# Editing a minibinder against a bacterial DUF3828 domain-containing protein

The target is a bacterial DUF3828 domain-containing protein: MQTPESVVKDLYKHHDQDQSPFFQTRSRASVDTYFVRKLADLIWKDVVSHQDEVGAIGADPLYNAQDTDIKNRSFGKAAIQNGLATVTVSFENFGEKQKVQFLLRQEKERWKIENIKYADGSSLMGWLTAN

The starting binder: SLIAEIEEIIAEIEGSSDKAVQRLVGYLQRLANLLKAGERDRAFRREVNRGKFYSTSGLTEEQKKKVREIQRKLKQLQ

Predicted starting complex, target first:
């Protein structure tokens, strides 16, 4: 049975191998695996519109950074309230402690990411909807 | 050569006061250094793949095209 934590863990595993949805424009199904429809639509539009250049996602969305030297990454237990799961990922990047917060909801009985929030108050949804 | 193309665009943009452009310069310099060292392994491929996280919004359209072509050529080396 899929858990909110398992979705986030799987995304990082593939991402660290350059196999997450953020590294390819060939499979919409890959995006749909991890993200609710609204966020998946925005991610897909951004990546297909900017295949050979930077789009709205101008930093690594899993680490909120361009350059990375990641150590001590850990995944928090999901906190679920009113159908919203929150999973916090903690790590050090170049020796500085960082946290990234994943918000997930179920679509058709599967947990999917509806947003990624960063300590500076920005978010992946915010990046993709800014004008 | 590809190294020469990378060094040319660095020279065009390295004087910018835009922080995102300076990060892009650093990235391009690391790629050039890896190419000069003959590095073609996993570390090189990872650097190439991370190029999409470096903004080009501070560049002219002509400069963006040069960076885009460099990135295309780098992907072909994989």

Structures and outcomes here are computed, not measured, so every statement about binding is a prediction resting on a modeled interface.

## Trial 1

Q: What happens when the starting binder, our first reference, takes F53R in a loop and R68K in helix 4?

A: Predicted affinity is lower, and the model cannot place the variant reliably. In the reference, Phe53 lies against target Phe23, Ala59, Asp60 and Pro61, while Arg68 forms a salt bridge with target Glu53. Arginine probably suits that largely nonpolar patch poorly, though the two edits cannot be separated.

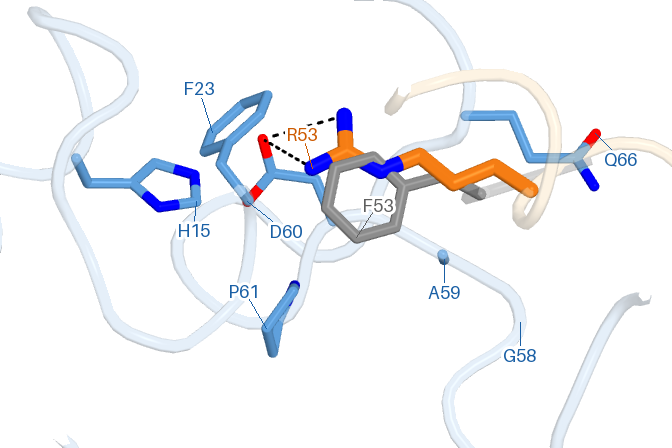
F53R near target Phe23, Ala59 and Pro61, with the old side chain gray, the new one orange and target residues blue. Only one of the repeated predictions is pictured each time, with dashes for its possible hydrogen bonds; only those that persist from model to model count as bonds in the text.

## Trial 2

Q: How does the binder fare with R46N in helix 3 and R68H?

A: It is inferior by the score, with no dependable pose. The reference's Arg46 hydrogen-bonds to the backbone of target Asp16. Both edits shorten a side chain and give up a dependable positive charge near acidic target residues, so either could be responsible.

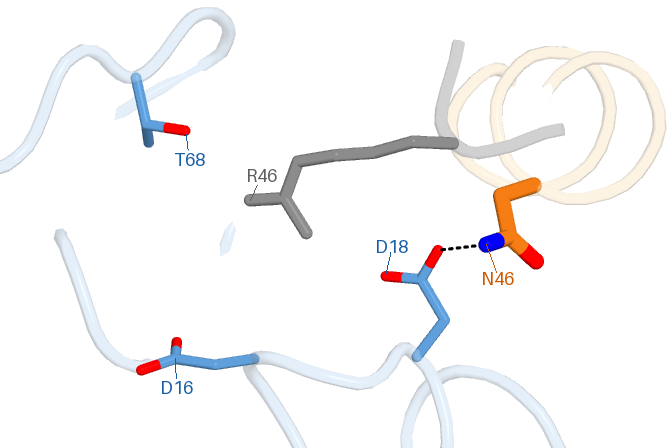
R46N with target Asp16 and Asp18.

## Trial 3

Q: What about N49R in helix 3 with K52R in the loop?

A: Predicted affinity is about the same, and the reference stays. Arg49 replaces a hydrogen bond to target Asp18 with a salt bridge. Arg52 keeps the lysine's hydrogen bond to the backbone of target Phe22 but loses its packing on Phe22 and Phe23. Gains and losses may cancel.

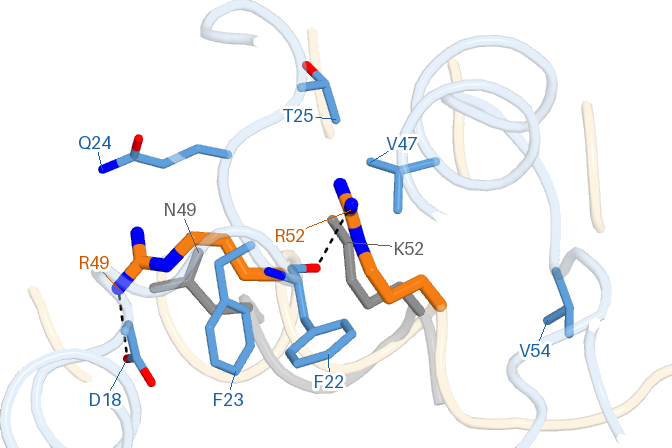
K52R and N49R with target Asp18, Phe22 and Phe23.

## Trial 4

Q: What follows from K52Q together with R68Y?

A: Predicted affinity is higher, and this becomes the reference. Gln52 keeps only the bond to the target's Phe22 backbone. Tyr68 rests against target Glu53, giving up the arginine's salt bridge and its contact with target Asp52. The binder's Tyr54 gains a hydrogen bond to the backbone of target Gln66. Neither positive charge appears essential, but neither edit can claim the gain alone.

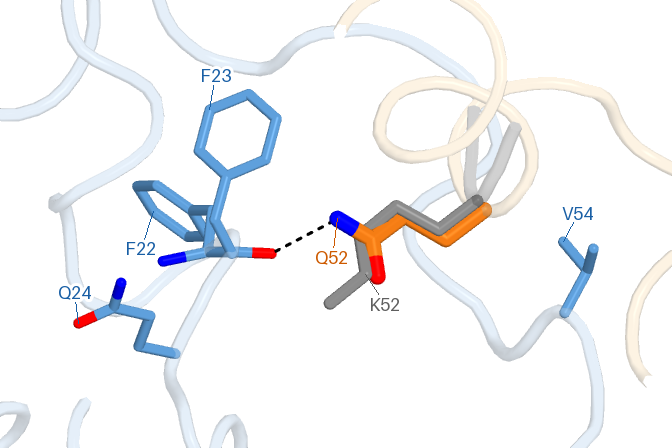
K52Q with target Phe22, Phe23 and Gln24.

## Trial 5

Q: Does K75R, in helix 4, make a difference?

A: By the model, the variant is about as likely to bind, so the edit is set aside. Lys75 has no consistent target contact, and Arg75 only grazes target Asp52, probably too lightly to matter.

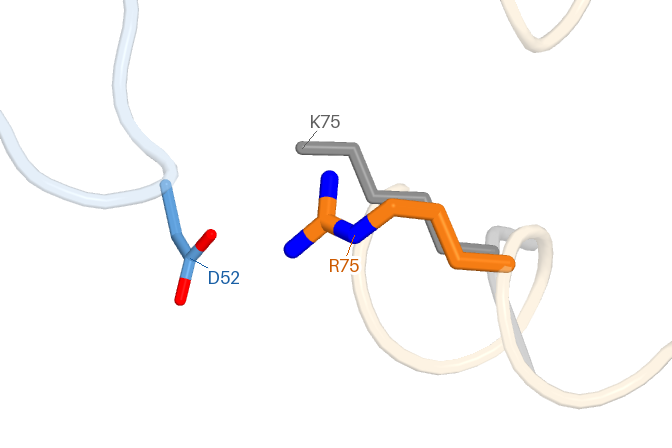
K75R with target Asp52.

## Trial 6

Q: Where do Q52R and Y68K take the design?

A: Predicted affinity is lower. Arg52 keeps the backbone bond to target Phe22 and adds packing there, and the binder's Lys75 gains a salt bridge with target Asp52. Lys68, however, hardly reaches target Glu53. Losing the tyrosine's broad surface may outweigh these additions, although Arg52 could also contribute.

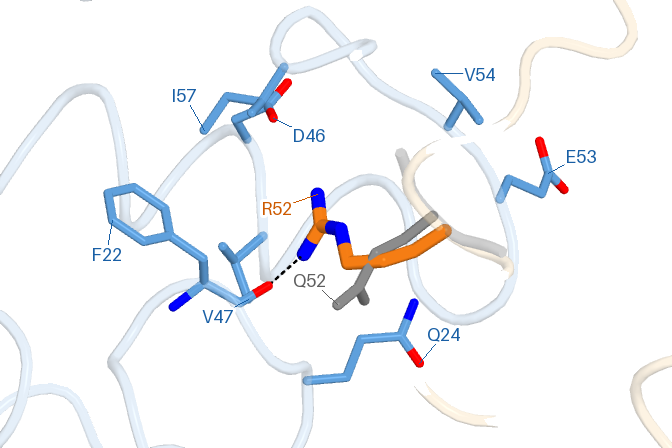
Q52R with target Phe22, Gln24 and Val54.

## Trial 7

Q: What do R46Y and N49S do to helix 3's side of the interface?

A: The variant is far less likely to bind, by the model, and has no convincing pose. In the current reference, Arg46 forms a salt bridge with target Asp18, and Asn49 hydrogen-bonds to the same residue and touches target Phe23. Tyrosine lacks the charge and serine has less reach, so both holds on Asp18 may fail together.

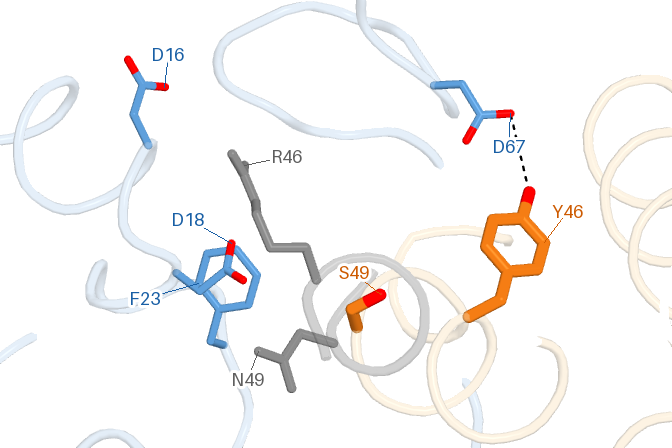
N49S and R46Y with target Asp16, Asp18 and Phe23.

## Trial 8

Q: What is the effect of Y68P alone?

A: The design is inferior by the score. Tyrosine's packing on target Glu53 gives way to a faint touch on target Asp52. Proline offers less surface and, lacking a backbone NH, may also disturb helix 4.

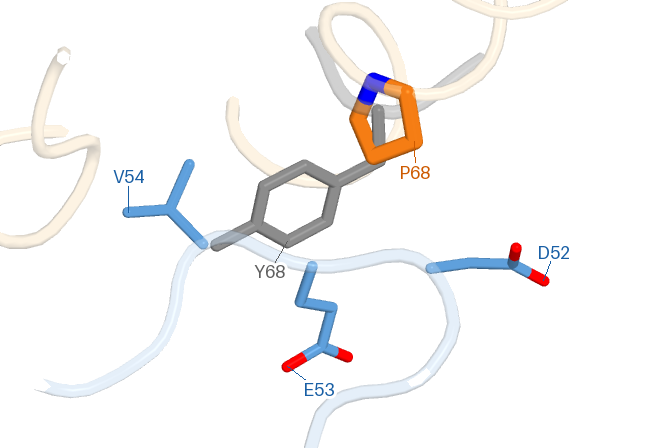
Y68P with target Asp52, Glu53 and Val54.

## Trial 9

Q: F53Y adds a single hydroxyl to the loop; what does that do?

A: Predicted affinity is far lower, and no reliable pose emerges. The reference's Phe53 nestles among target Phe22, Phe23, Ala59, Asp60 and Pro61. The pocket probably lacks either room or a hydrogen-bonding partner for the hydroxyl.

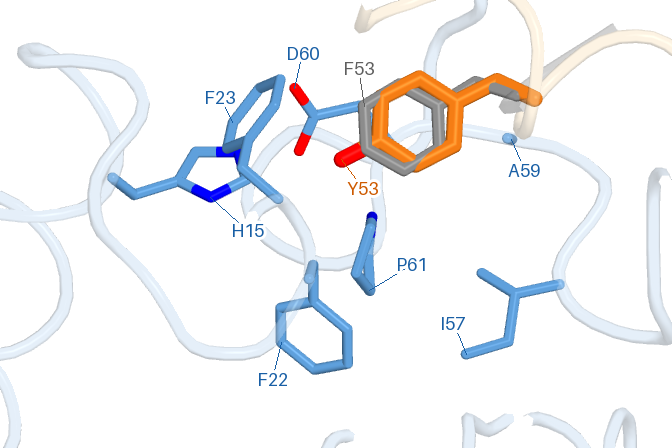
F53Y with target Phe22, Phe23, Ala59 and Pro61.

## Trial 10

Q: How do the neighboring edits N49R and R50K turn out?

A: The pair is far inferior by the score, leaving the pose uncertain. The reference's Arg50 both forms a salt bridge with target Asp60 and hydrogen-bonds to the backbone of target Gln66. Lysine keeps the charge but lacks the branched tip suited to serving two partners. Since Arg49 is tolerated in trial 3, suspicion falls on R50K, though it is not isolated.

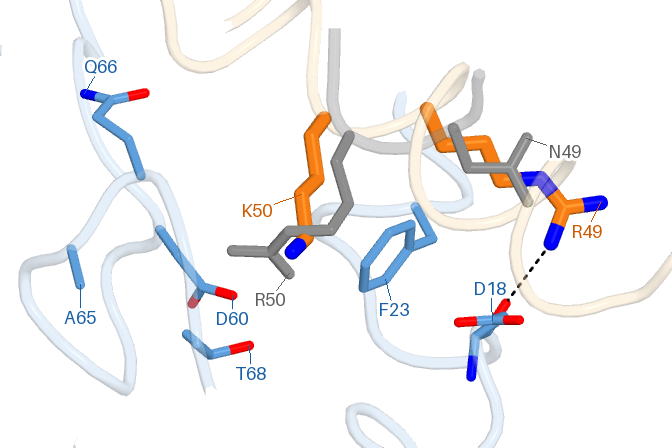
N49R and R50K with target Asp18, Asp60 and Gln66.

## Trial 11

Q: What if the loop takes F53L?

A: By the model, binding is far less likely, and the variant cannot be placed with confidence. Leucine is nonpolar, but smaller and not flat, so it probably cannot match the ring's fit against target Phe22, Phe23 and Pro61. Taken with tyrosine, this suggests that shape matters as well as hydrophobicity.

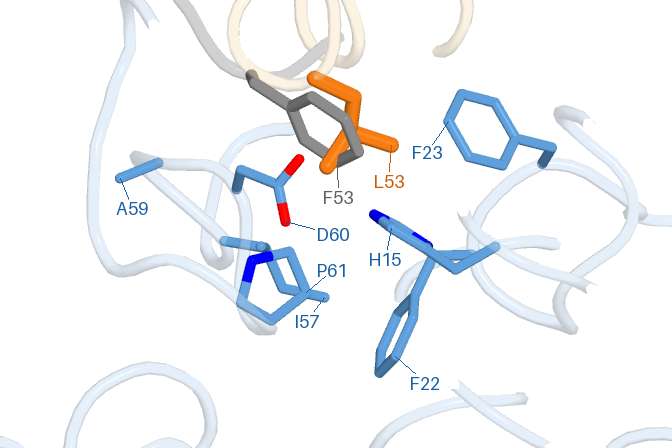
F53L with target Phe22, Phe23 and Pro61.

## Trial 12

Q: How do N49R and Q52R compare with the present reference?

A: Predicted affinity is lower. Arg49 forms a salt bridge with target Asp18, Arg52 hydrogen-bonds to the backbones of target Phe22 and Val47, and the binder's Lys75 pairs with target Asp52. These added contacts do not explain the decline. The same two arginines only match the starting design in trial 3, and the reference has since improved.

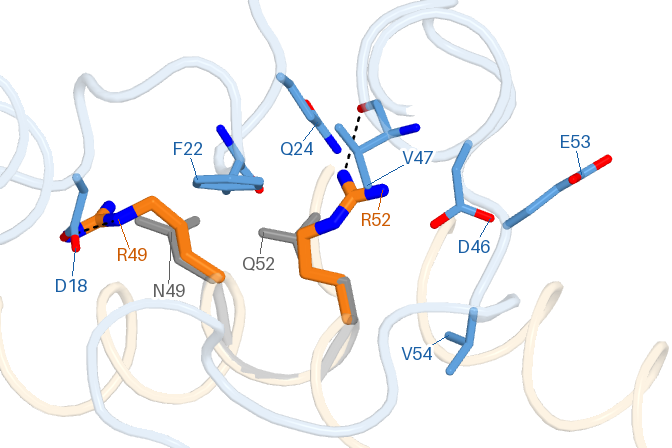
Q52R and N49R with target Asp18, Phe22 and Val47.

## Trial 13

Q: What comes of combining R45Q, in helix 3, with K75R?

A: The variant is superior by the score and becomes the reference. Arg75 now lies against target Asp52, whereas position 45 has no lasting target contact before or after. K75R alone changes little in trial 5, so R45Q seems to matter, by itself or in combination, but the contacts do not show how.

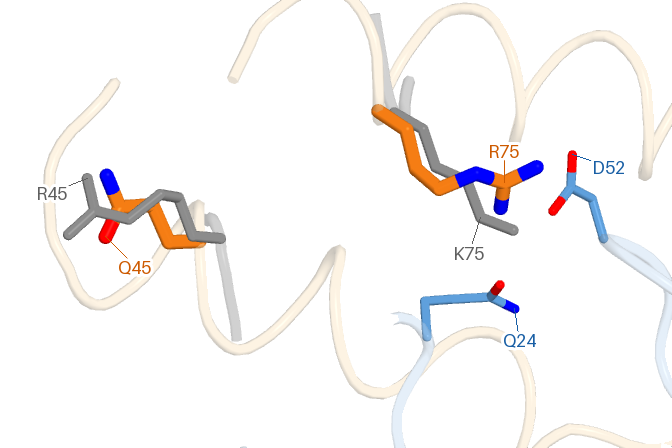
K75R and R45Q with target Gln24 and Asp52.

## Trial 14

Q: What does R23Y do in helix 2?

A: Predicted affinity is far higher, and the edit is carried forward. Arg23 packs against target Gln66, while Tyr23 covers both Gln66 and Asp67. Elsewhere, the binder's Tyr68 gains a hydrogen bond to the backbone of target Val54, and its Tyr54 loses packing on Asp67. A rigid, flat ring probably fits this target loop better than a flexible chain.

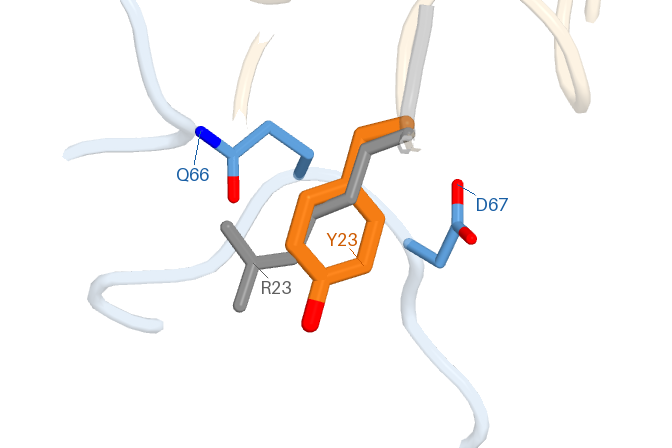
R23Y with target Gln66 and Asp67.

## Trial 15

Q: How does the design respond to Q52F with Y68R?

A: It is less likely to bind, by the model. Phe52 touches target Gln24, Asp52, Glu53 and Val54, but its side chain cannot hydrogen-bond to the Phe22 backbone. Arg68 regains the salt bridge with target Glu53 and loses the tyrosine's contacts with Val54. Either lost hydrogen bond could account for the drop.

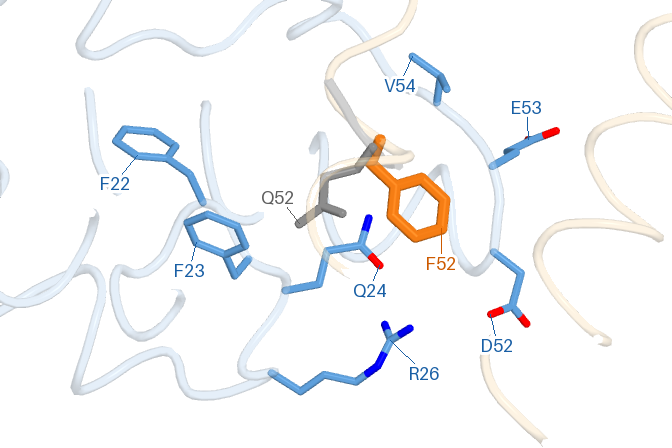
Q52F with target Phe22, Gln24, Glu53 and Val54.

## Trial 16

Q: What is the result of R30Q in helix 2 with R50S?

A: The variant is far inferior by the score, with no trustworthy pose. Two salt bridges become impossible: binder Arg30 to target Asp67, and binder Arg50 to target Asp60. Serine is probably also too short to reach the target's Gln66 backbone. Each edit's share is unknown.

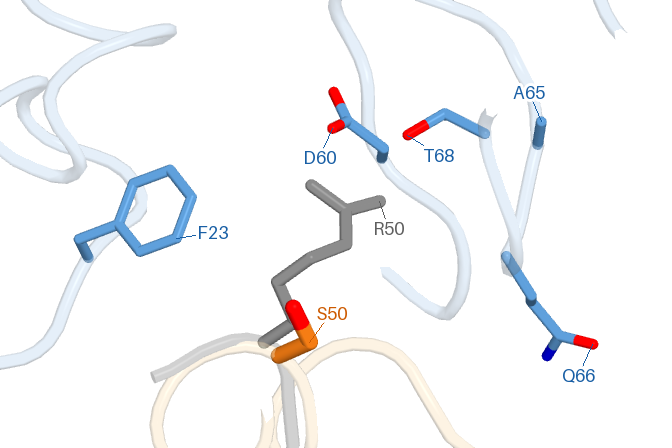
R50S with target Asp60 and Gln66.

## Trial 17

Q: What happens with F53Y and Y54L side by side in the loop?

A: Predicted affinity is far lower, and the model finds no secure placement. The reference's Tyr54 hydrogen-bonds to target Asp67 and the Gln66 backbone, which a leucine side chain cannot do. But F53Y alone is already very costly in trial 9, so we learn little about Y54L.

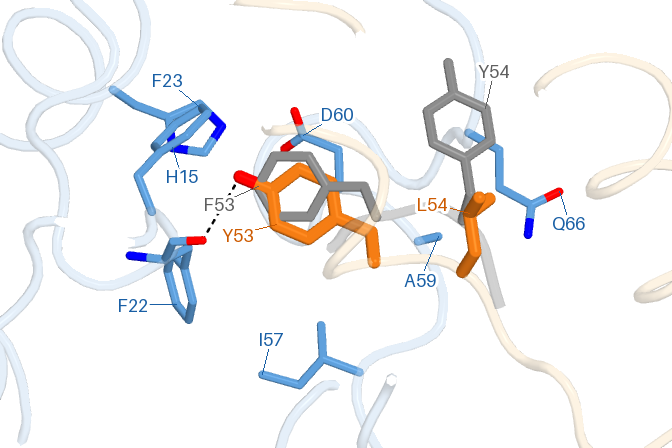
F53Y and Y54L with target Phe22, Phe23 and Gln66.

## Trial 18

Q: And R30M together with R46E?

A: The model makes this variant far less likely to bind and gives it no firm pose. Methionine cannot keep Arg30's salt bridge with target Asp67. Glutamate cannot donate Arg46's hydrogen bond to the target's Asp16 backbone, and it brings negative charge to an acidic patch. Both edits plausibly hurt.

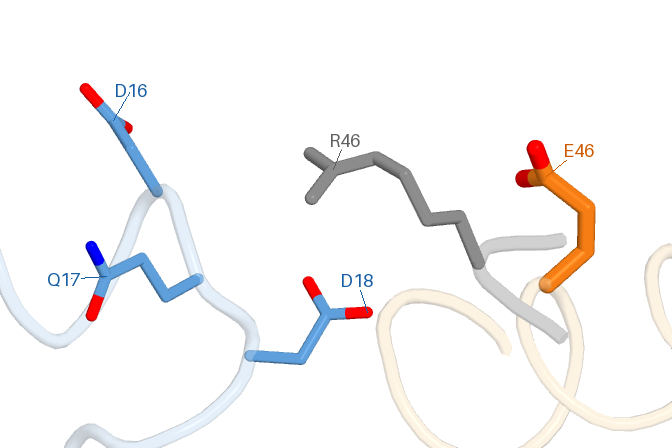
R46E, with the variant laid onto the earlier design's pose, beside target Asp16, Gln17 and Asp18.

## Trial 19

Q: What do N49L and the loop edit S55Q bring?

A: Predicted affinity is far lower. Leu49 still packs on target Asp18 and Phe23 but loses the hydrogen bond to Asp18. Gln55 still touches target Gly58 but loses the serine's backbone-to-backbone bond. The binder's Phe53 also loses contact with target His15 and Phe22, which suggests that one or both edits unseat the ring.

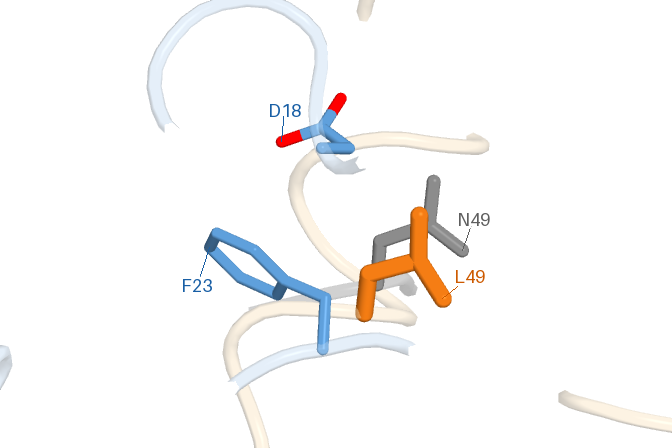
N49L with target Asp18 and Phe23.

## What the target wants

The best design comes from trial 14 and carries R23Y, R45Q, K52Q, R68Y and K75R. Its predicted affinity is far higher than the starting binder's, and its interface is modeled with confidence.

The final binder: SLIAEIEEIIAEIEGSSDKAVQYLVGYLQRLANLLKAGERDRAFQREVNRGQFYSTSGLTEEQKKKVYEIQRKLRQLQ

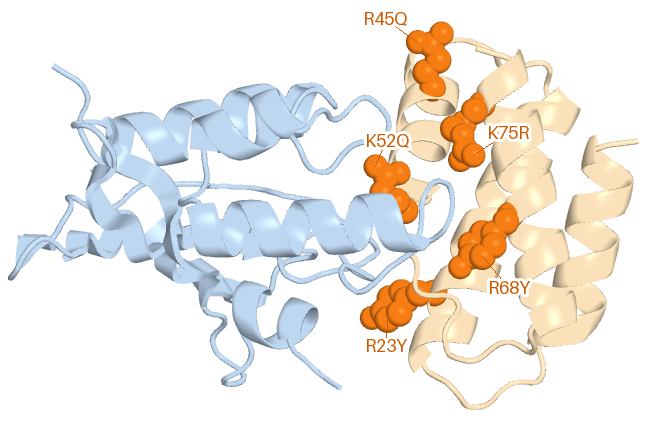
The whole final complex, with the target pale blue, the binder pale orange and the side chains that differ from the start as orange spheres.

The predictions favor phenylalanine at binder position 53, seated among target His15, Phe22, Phe23 and Ala59 to Pro61. Around it, they favor binder arginines facing acidic sites: Arg30 at Asp67, Arg46 near Asp16 and Asp18, and Arg50 at Asp60. Neutral hydrogen bonds complete the core, from binder Asn49 to Asp18, Gln52 to the Phe22 backbone, Tyr54 to Gln66 and Asp67, and the Ser55 backbone to Gly58. The evidence for these charged and polar positions comes from paired edits, so their individual weights are uncertain.

On the flanks, the model prefers tyrosine, most clearly at binder position 23 against target Gln66 and Asp67, and also at 68 against target Glu53 and Val54. Gln45 and Arg75 are favored as a pair, without a clear structural reason.

The predictions argue against replacing Phe53, even with tyrosine or leucine, against removing the arginines at 30, 46 and 50, and against proline at 68. Nor do they reward positive charge everywhere: although this target surface is acidic, an extra salt bridge does not reliably raise predicted affinity.